Reshaping a nanobody against MadC

The target was MadC, the malonyl-S-ACP:biotin-protein carboxyltransferase of Malonomonas rubra: AKWTELQDKSFLEATARERAVGIVDEGTFTEFCGPFDKIYSPHLPLMGEAIEYDDGLVAGVGKIGKKPIFVISQEGRFIGGSIGEVSGAKMVKTIQLASDLYEEMVSEKPDLPEEMRPAVVISFETGGVRLHEANAGLLAHAEVMDQIQNCRGRVPIISLIGSRVGCFGGMGFVAAATDVIIMSQFGRLGLTGPEVIEQEMGKDEFDASDRALVYRTTGGKHKYIIGDCNYLAADSIRSFRETTTAVLQKPMEEIETFRRIGSMEKIKEQIELVKLSVSLKPKDSMDVWAHAGNENPESLINMTLDEFLAQAKRLKA

The starting binder was a 124-residue nanobody: EVQLVESGGGVVQPGRSLRLSCAASGFTFSSYYMHWVRQAPGKGLEWIGYIYHSGRTFYNPSLKSLVTISRDDSTNTLYLQMNSLRAEDTAIYYCAKRTPLYEALTKGRSFDYWGKGTLVTVSS

The site combined a helical stretch of the target, from Lys93 to the acidic Asp100, Glu103, Glu104 and Glu108, with nonpolar residues including Phe32, Pro45, Leu46, Val61 and Phe70. Numbering is sequential along each chain, with no antibody scheme, and every swap was in the binder. None of these binders was made or tested, so all structures and outcomes are predictions.

We begin with arginine 98 to alanine, in CDR3, which was predicted to favor binding. The starting nanobody had no reliable placement on the target, whereas this mutant had one. Ala98 made no lasting contact, so removing the long, charged side chain may have helped indirectly, through the loop's shape. This became the running best.

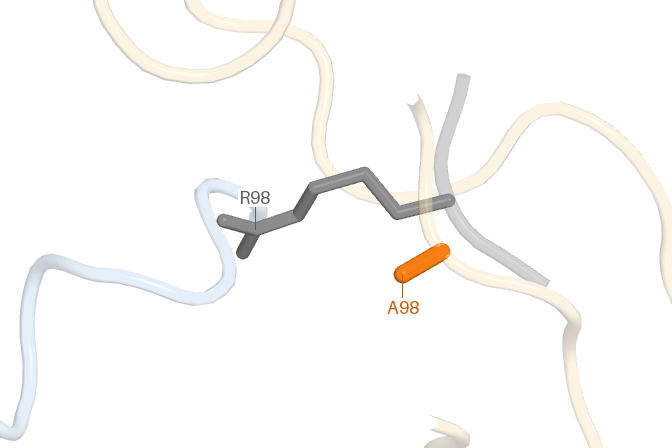
Arginine 98 to alanine is shown with the old binder overlaid on the new pose, the old side chain gray, the new one orange, and no target residue (blue in the close-ups) near enough to draw. Each close-up shows one of several predicted models, with close polar atoms joined by dashes; the text goes by what most predictions agree on, which may be fewer bonds.

The binder with tyrosine 50 to leucine, in CDR2, roughly matched the running best in predicted affinity and was not kept. Tyr50 had rested against the target's Leu46, which leucine only grazed. The binder's Tyr52 left the target's Asp100 for Leu46, so gains and losses may have cancelled.

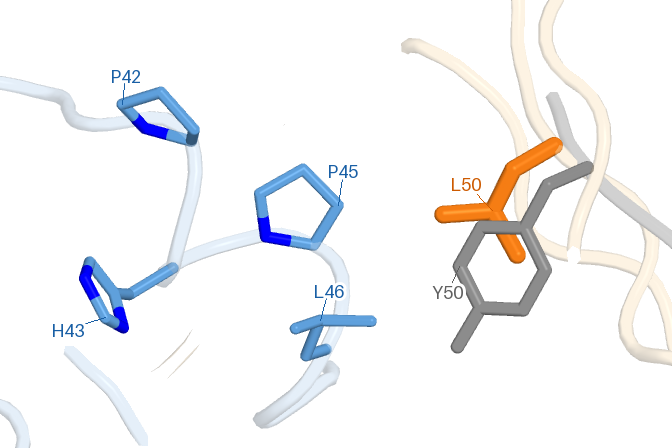
Tyrosine 50 to leucine is shown with target residues Pro42, His43, Pro45 and Leu46.

Histidine 35 to glycine with alanine 98 to glycine was a mutant to drop, predicted to bind far worse. Neither old residue had steadily touched the target, yet the binder could no longer be placed reliably. Having glycine at both positions perhaps loosened the support beneath the binding loops.

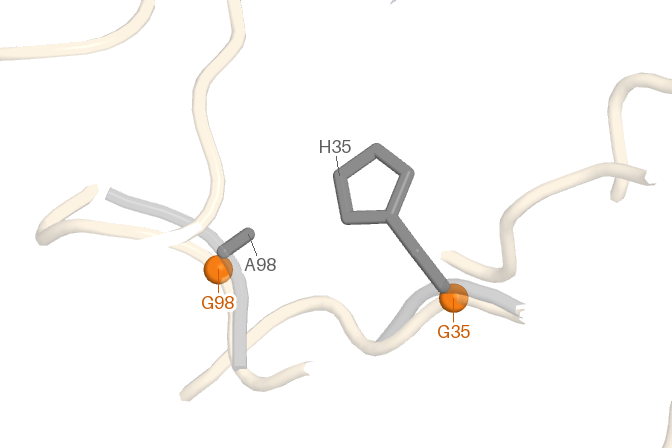
Histidine 35 to glycine and alanine 98 to glycine are shown with the old binder overlaid on the new pose and no target residue in range.

Carrying alanine 98 to glycine and leucine 105 to isoleucine, the binder formed a modelled interaction about as strong as that of the running best, which stayed. Leu105 had nestled against the target's Phe32 and Phe70. Isoleucine, similarly nonpolar, kept those neighbors and added His43 and Val61, while the binder's Tyr52 lost its hydrogen bond to the target's Asp100.

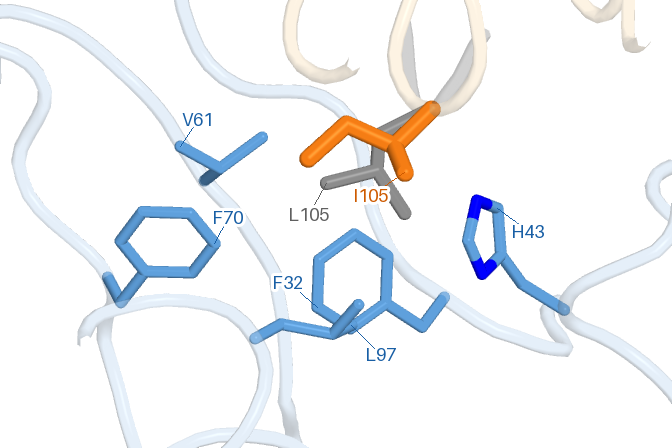
Leucine 105 to isoleucine is shown with target residues Phe32, His43, Val61, Phe70 and Leu97.

Against the running best, histidine 53 to tyrosine with alanine 98 to glycine lost on predicted affinity. His53, in CDR2, had leaned on the target's Glu103, but the mutant found no convincing position. The larger ring may have fitted poorly, though the pairing left the cause uncertain.

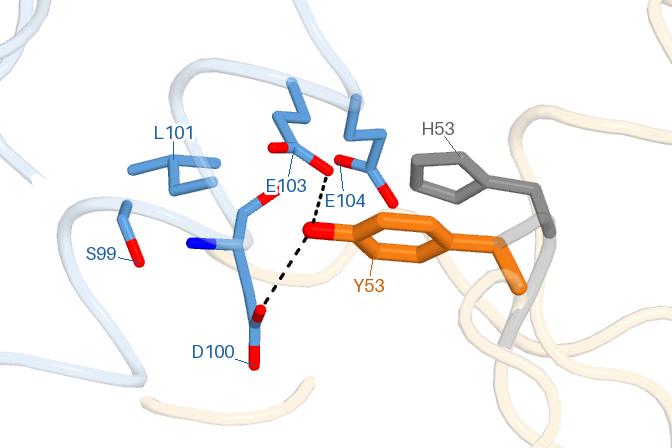
Histidine 53 to tyrosine is shown with target residues including Asp100, Glu103 and Glu104.

With threonine 28 to isoleucine and alanine 98 to glycine, recognition of the target was expected to improve. Ile28, in CDR1, reached the target's Glu108, where threonine had made no lasting contact, and Gly98 stayed out of the interface. The binder's Tyr32 settled against the target's Glu104. Its Tyr33 gained a hydrogen bond to the target's Asp100, while its Tyr52 switched to that residue's backbone. Neither swap could be credited alone, and both entered the running best.

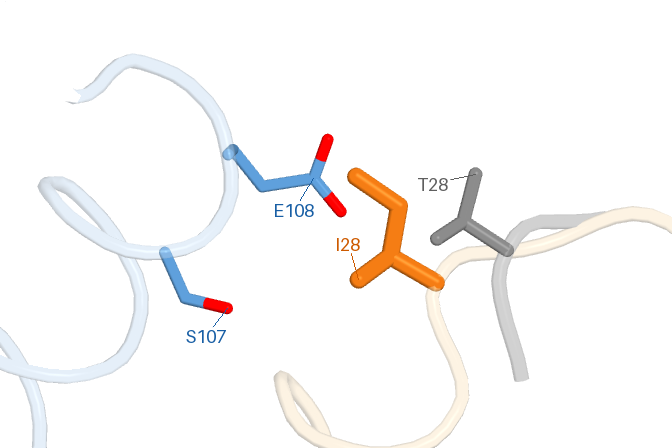
Threonine 28 to isoleucine is shown with target residues Ser107 and Glu108.

Isoleucine 28 to threonine with serine 30 to threonine had essentially no predicted effect and was not kept. Thr28 only brushed the target's Glu108, and position 30 still hardly met its Ser107. The binder shifted, with its Ser31 gaining a hydrogen bond to the target's Glu108 as its Tyr33 and Phe58 lost packing, apparently an even trade.

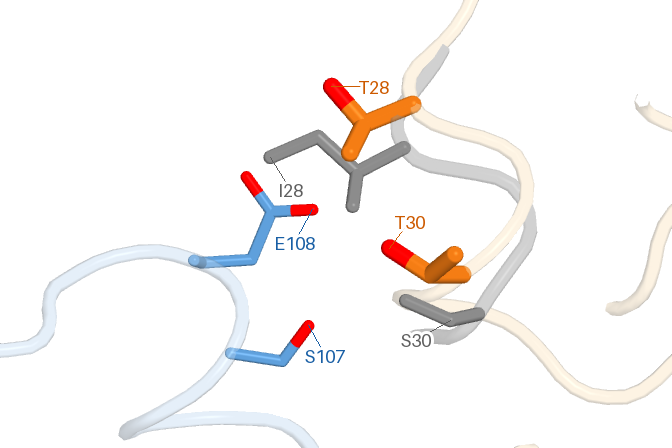
Isoleucine 28 to threonine and serine 30 to threonine are shown with target residues Ser107 and Glu108.

The binder with isoleucine 28 to threonine and arginine 109 to lysine was predicted to outbind the running best, and replaced it. Position 28 gave up its packing on the target's Glu108, so that contact seemed dispensable. Neither side chain at 109, in CDR3, held the target. The binder's Tyr52 gained a hydrogen bond to the target's Glu103, possibly an indirect source of the gain.

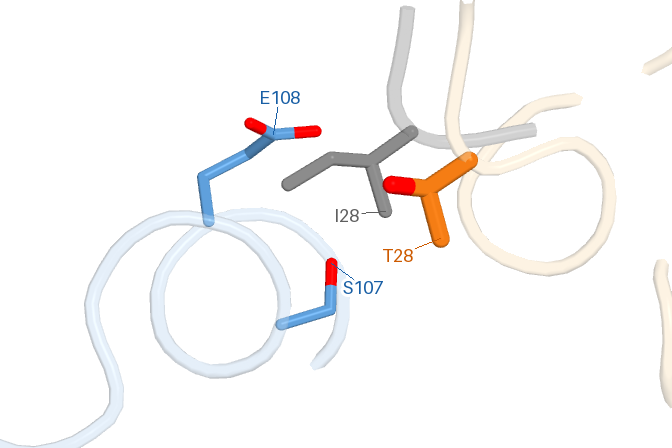
Isoleucine 28 to threonine is shown with target residues Ser107 and Glu108.

Arginine 56 to lysine with lysine 109 to arginine was dropped, its computed binding far worse. Arg56, in CDR2, had formed a salt bridge with the target's Asp100 and had both packed against and hydrogen-bonded to its Gln96. Lysine kept the charge but merely grazed Gln96. Arginine's broad, flat tip can engage neighboring partners at once, which may explain the loss, although position 109, still without steady contact, had also changed.

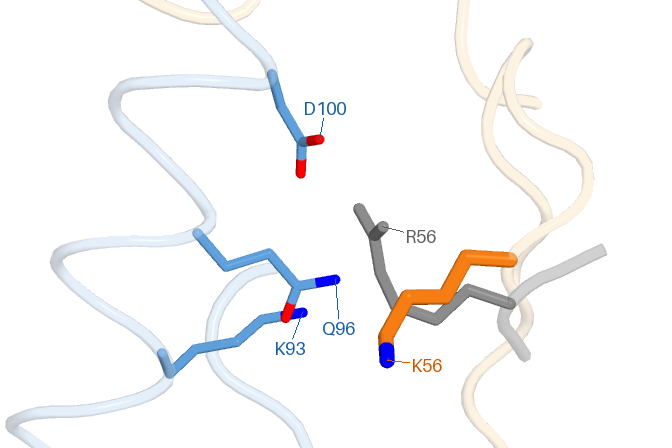
Arginine 56 to lysine is shown with target residues Lys93, Gln96 and Asp100.

Carrying serine 110 to methionine, in CDR3, the binder formed a predicted interaction that about matched that of the running best, which stood. Serine had skimmed the target's Pro42 and Pro45, and the longer methionine lay against Pro45 and Leu46. But the binder's Trp47 and Tyr50 lost their packing on that same Pro45, so the new contact seemed only to replace old ones.

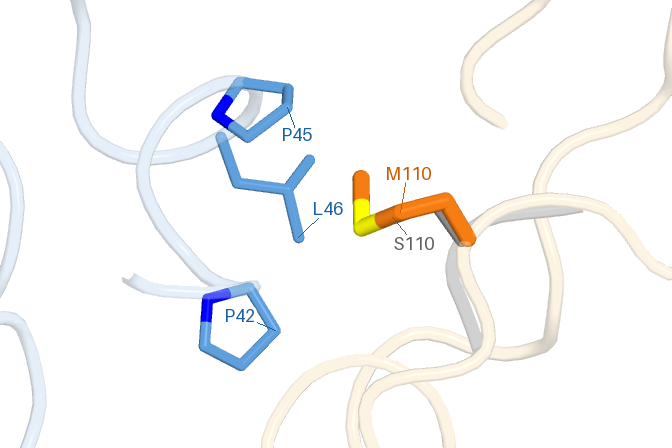
Serine 110 to methionine is shown with target residues Pro42, Pro45 and Leu46.

Against the running best, threonine 28 to arginine, phenylalanine 58 to glutamate and serine 110 to alanine together won on predicted affinity, and all were carried forward. Phe58, in CDR2, had rested on the target's Gly48 and Glu49, whereas glutamate formed a salt bridge with its Lys93. Arg28 lay against the target's Ser107 and hydrogen-bonded to its backbone, and Ala110 made no lasting contact. The binder's Ser31 also bonded to the target's Glu108. The new charge pair was a plausible contributor, but it was not isolated.

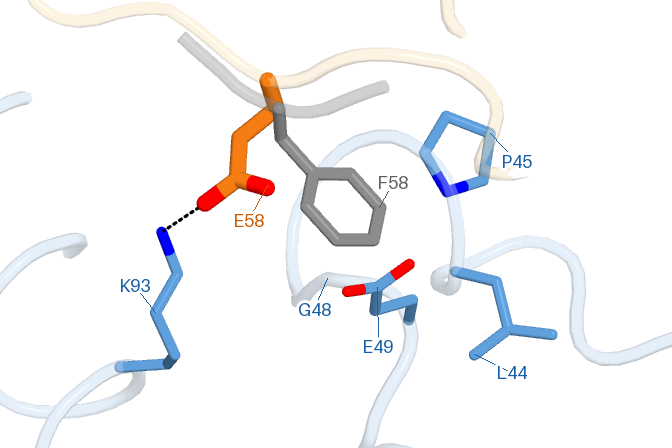
Phenylalanine 58 to glutamate is shown with target residues including Gly48, Glu49 and Lys93.

With tyrosine 52 to asparagine and proline 100 to lysine, recognition was expected to deteriorate, so neither was kept. Tyr52 had spanned the target's Asp100 and Glu103 with packing and hydrogen bonds, while the smaller asparagine bonded only to Asp100. The binder's Lys100 made a salt bridge to the target's Glu108, unlike the nearly detached proline, but the binder's Ser31 and Tyr32 lost their bonds to that glutamate. The new bridge apparently could not repay those losses.

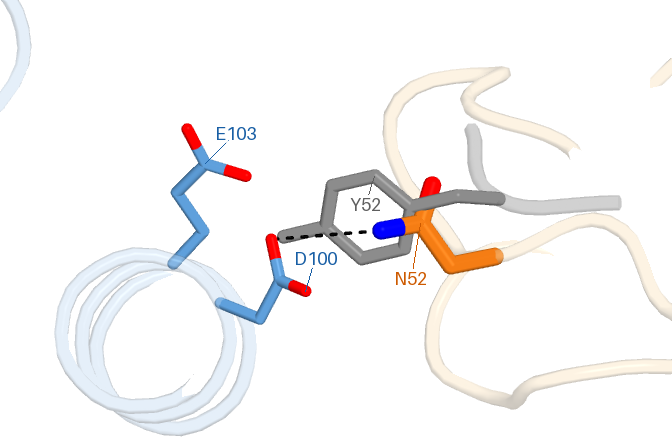
Tyrosine 52 to asparagine is shown with target residues Asp100 and Glu103.

Lysine 109 to arginine with alanine 110 to serine was slightly unfavorable for modelled binding and was set aside. Ser110 gained a hydrogen bond to the backbone of the target's Pro42, and the binder's Tyr50 bonded to the target's Lys93. Position 109 remained unengaged, so the contacts did not explain the dip.

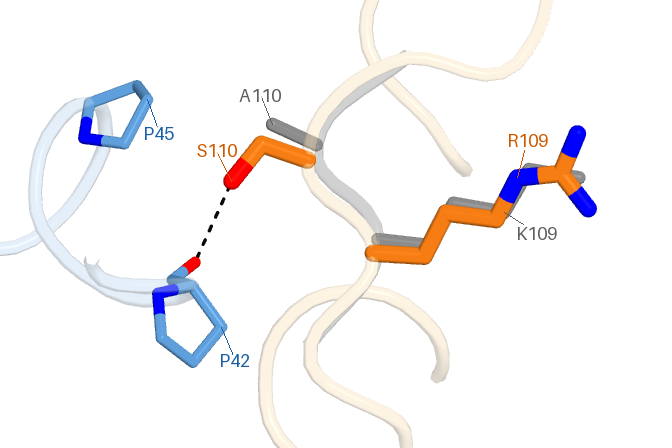
Alanine 110 to serine and lysine 109 to arginine are shown with target residues Pro42 and Pro45.

The binder with arginine 28 to threonine, lysine 109 to arginine and alanine 110 to serine was predicted to underperform the running best slightly. Thr28 lost arginine's hold on the target's Ser107, and the other swapped residues made little or no contact. The previous mutant had fared similarly with Arg28 intact, suggesting that this arginine added little.

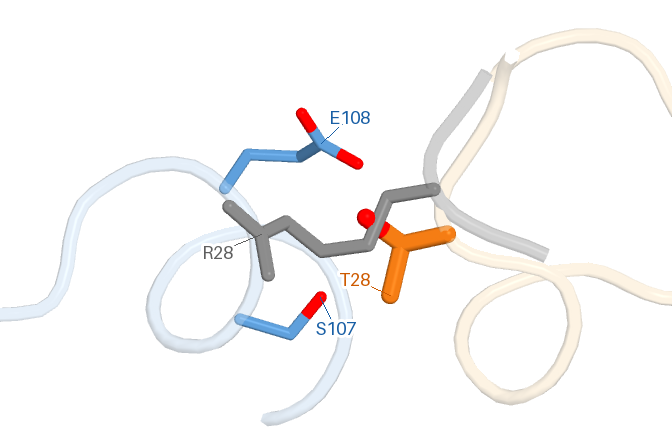
Arginine 28 to threonine is shown with target residues Ser107 and Glu108.

Histidine 53 to asparagine was dropped, with slightly weaker predicted binding. His53 had hydrogen-bonded to the target's Glu103, which the shorter asparagine hardly reached. The binder's Tyr52 also lost its bond to that glutamate, so histidine may have helped position its neighbor.

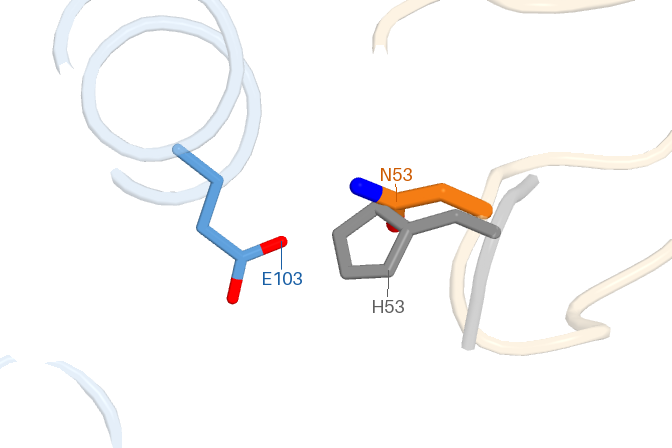
Histidine 53 to asparagine is shown with target residue Glu103.

Carrying tyrosine 50 to asparagine and lysine 109 to arginine, the binder formed a weaker modelled interaction than the running best did. Tyr50 had only grazed the target's Leu46 and Lys93, and neither new residue made steady contact, which explained little. Since leucine had been tolerated earlier, bulk at position 50 may have mattered, though the swap at 109 could have contributed.

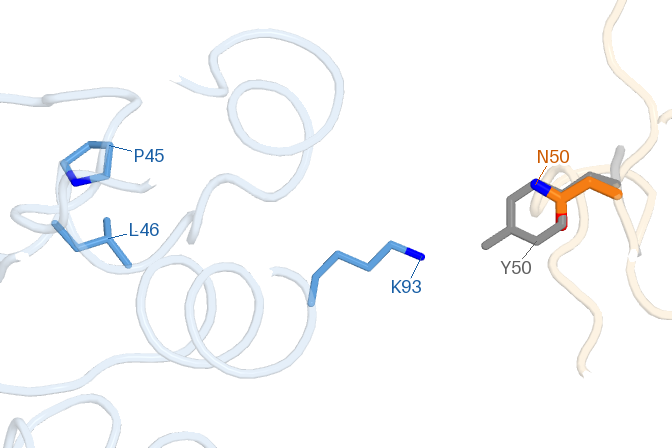
Tyrosine 50 to asparagine is shown with target residues Pro45, Leu46 and Lys93.

The best design overall was the eleventh mutant: EVQLVESGGGVVQPGRSLRLSCAASGFRFSSYYMHWVRQAPGKGLEWIGYIYHSGRTEYNPSLKSLVTISRDDSTNTLYLQMNSLRAEDTAIYYCAKGTPLYEALTKGKAFDYWGKGTLVTVSS

It differed from the start by Arg28, Glu58, Gly98, Lys109 and Ala110. Its interface was modelled with confidence, and its predicted binding was far better.

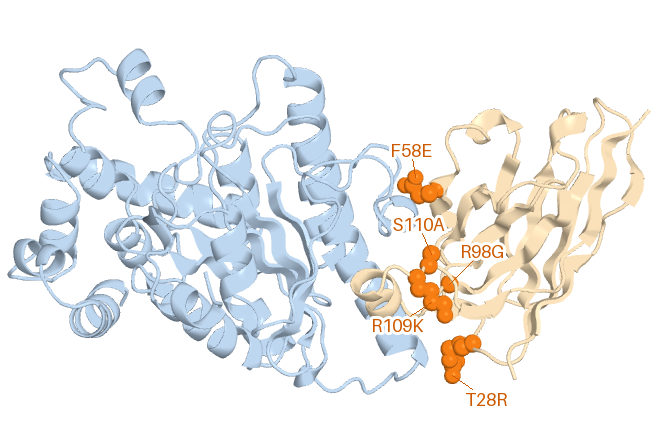
The whole final complex is shown with the target pale blue, the binder pale orange and the side chains that differ from the start as orange spheres.

So what did this target want? The predictions favored side chains that could both pack and donate hydrogen bonds along its acidic helix: the binder's Tyr32, Tyr33 and Tyr52, supported by bonds from Ser31 and His53. They favored arginine at binder position 56, facing the target's Gln96 and Asp100, and glutamate at 58 plausibly suited its Lys93. In CDR3, the binder's Leu101, Tyr102 and Leu105 supplied nonpolar bulk against the target's Phe32, Val61, Phe70 and Leu97, although only position 105 was varied. Away from direct contact, the predictions favored a small residue at binder position 98 and, tentatively, lysine at 109.

The predictions disfavored arginine at binder position 98 and, mildly, asparagine at 53. On the less certain evidence of paired swaps, they also disfavored glycine at 35, asparagine at 50 or 52, tyrosine at 53 and lysine at 56. Extra contacts alone did not ensure a predicted gain, and the favored designs kept their tyrosines and Arg56 engaged with the helix.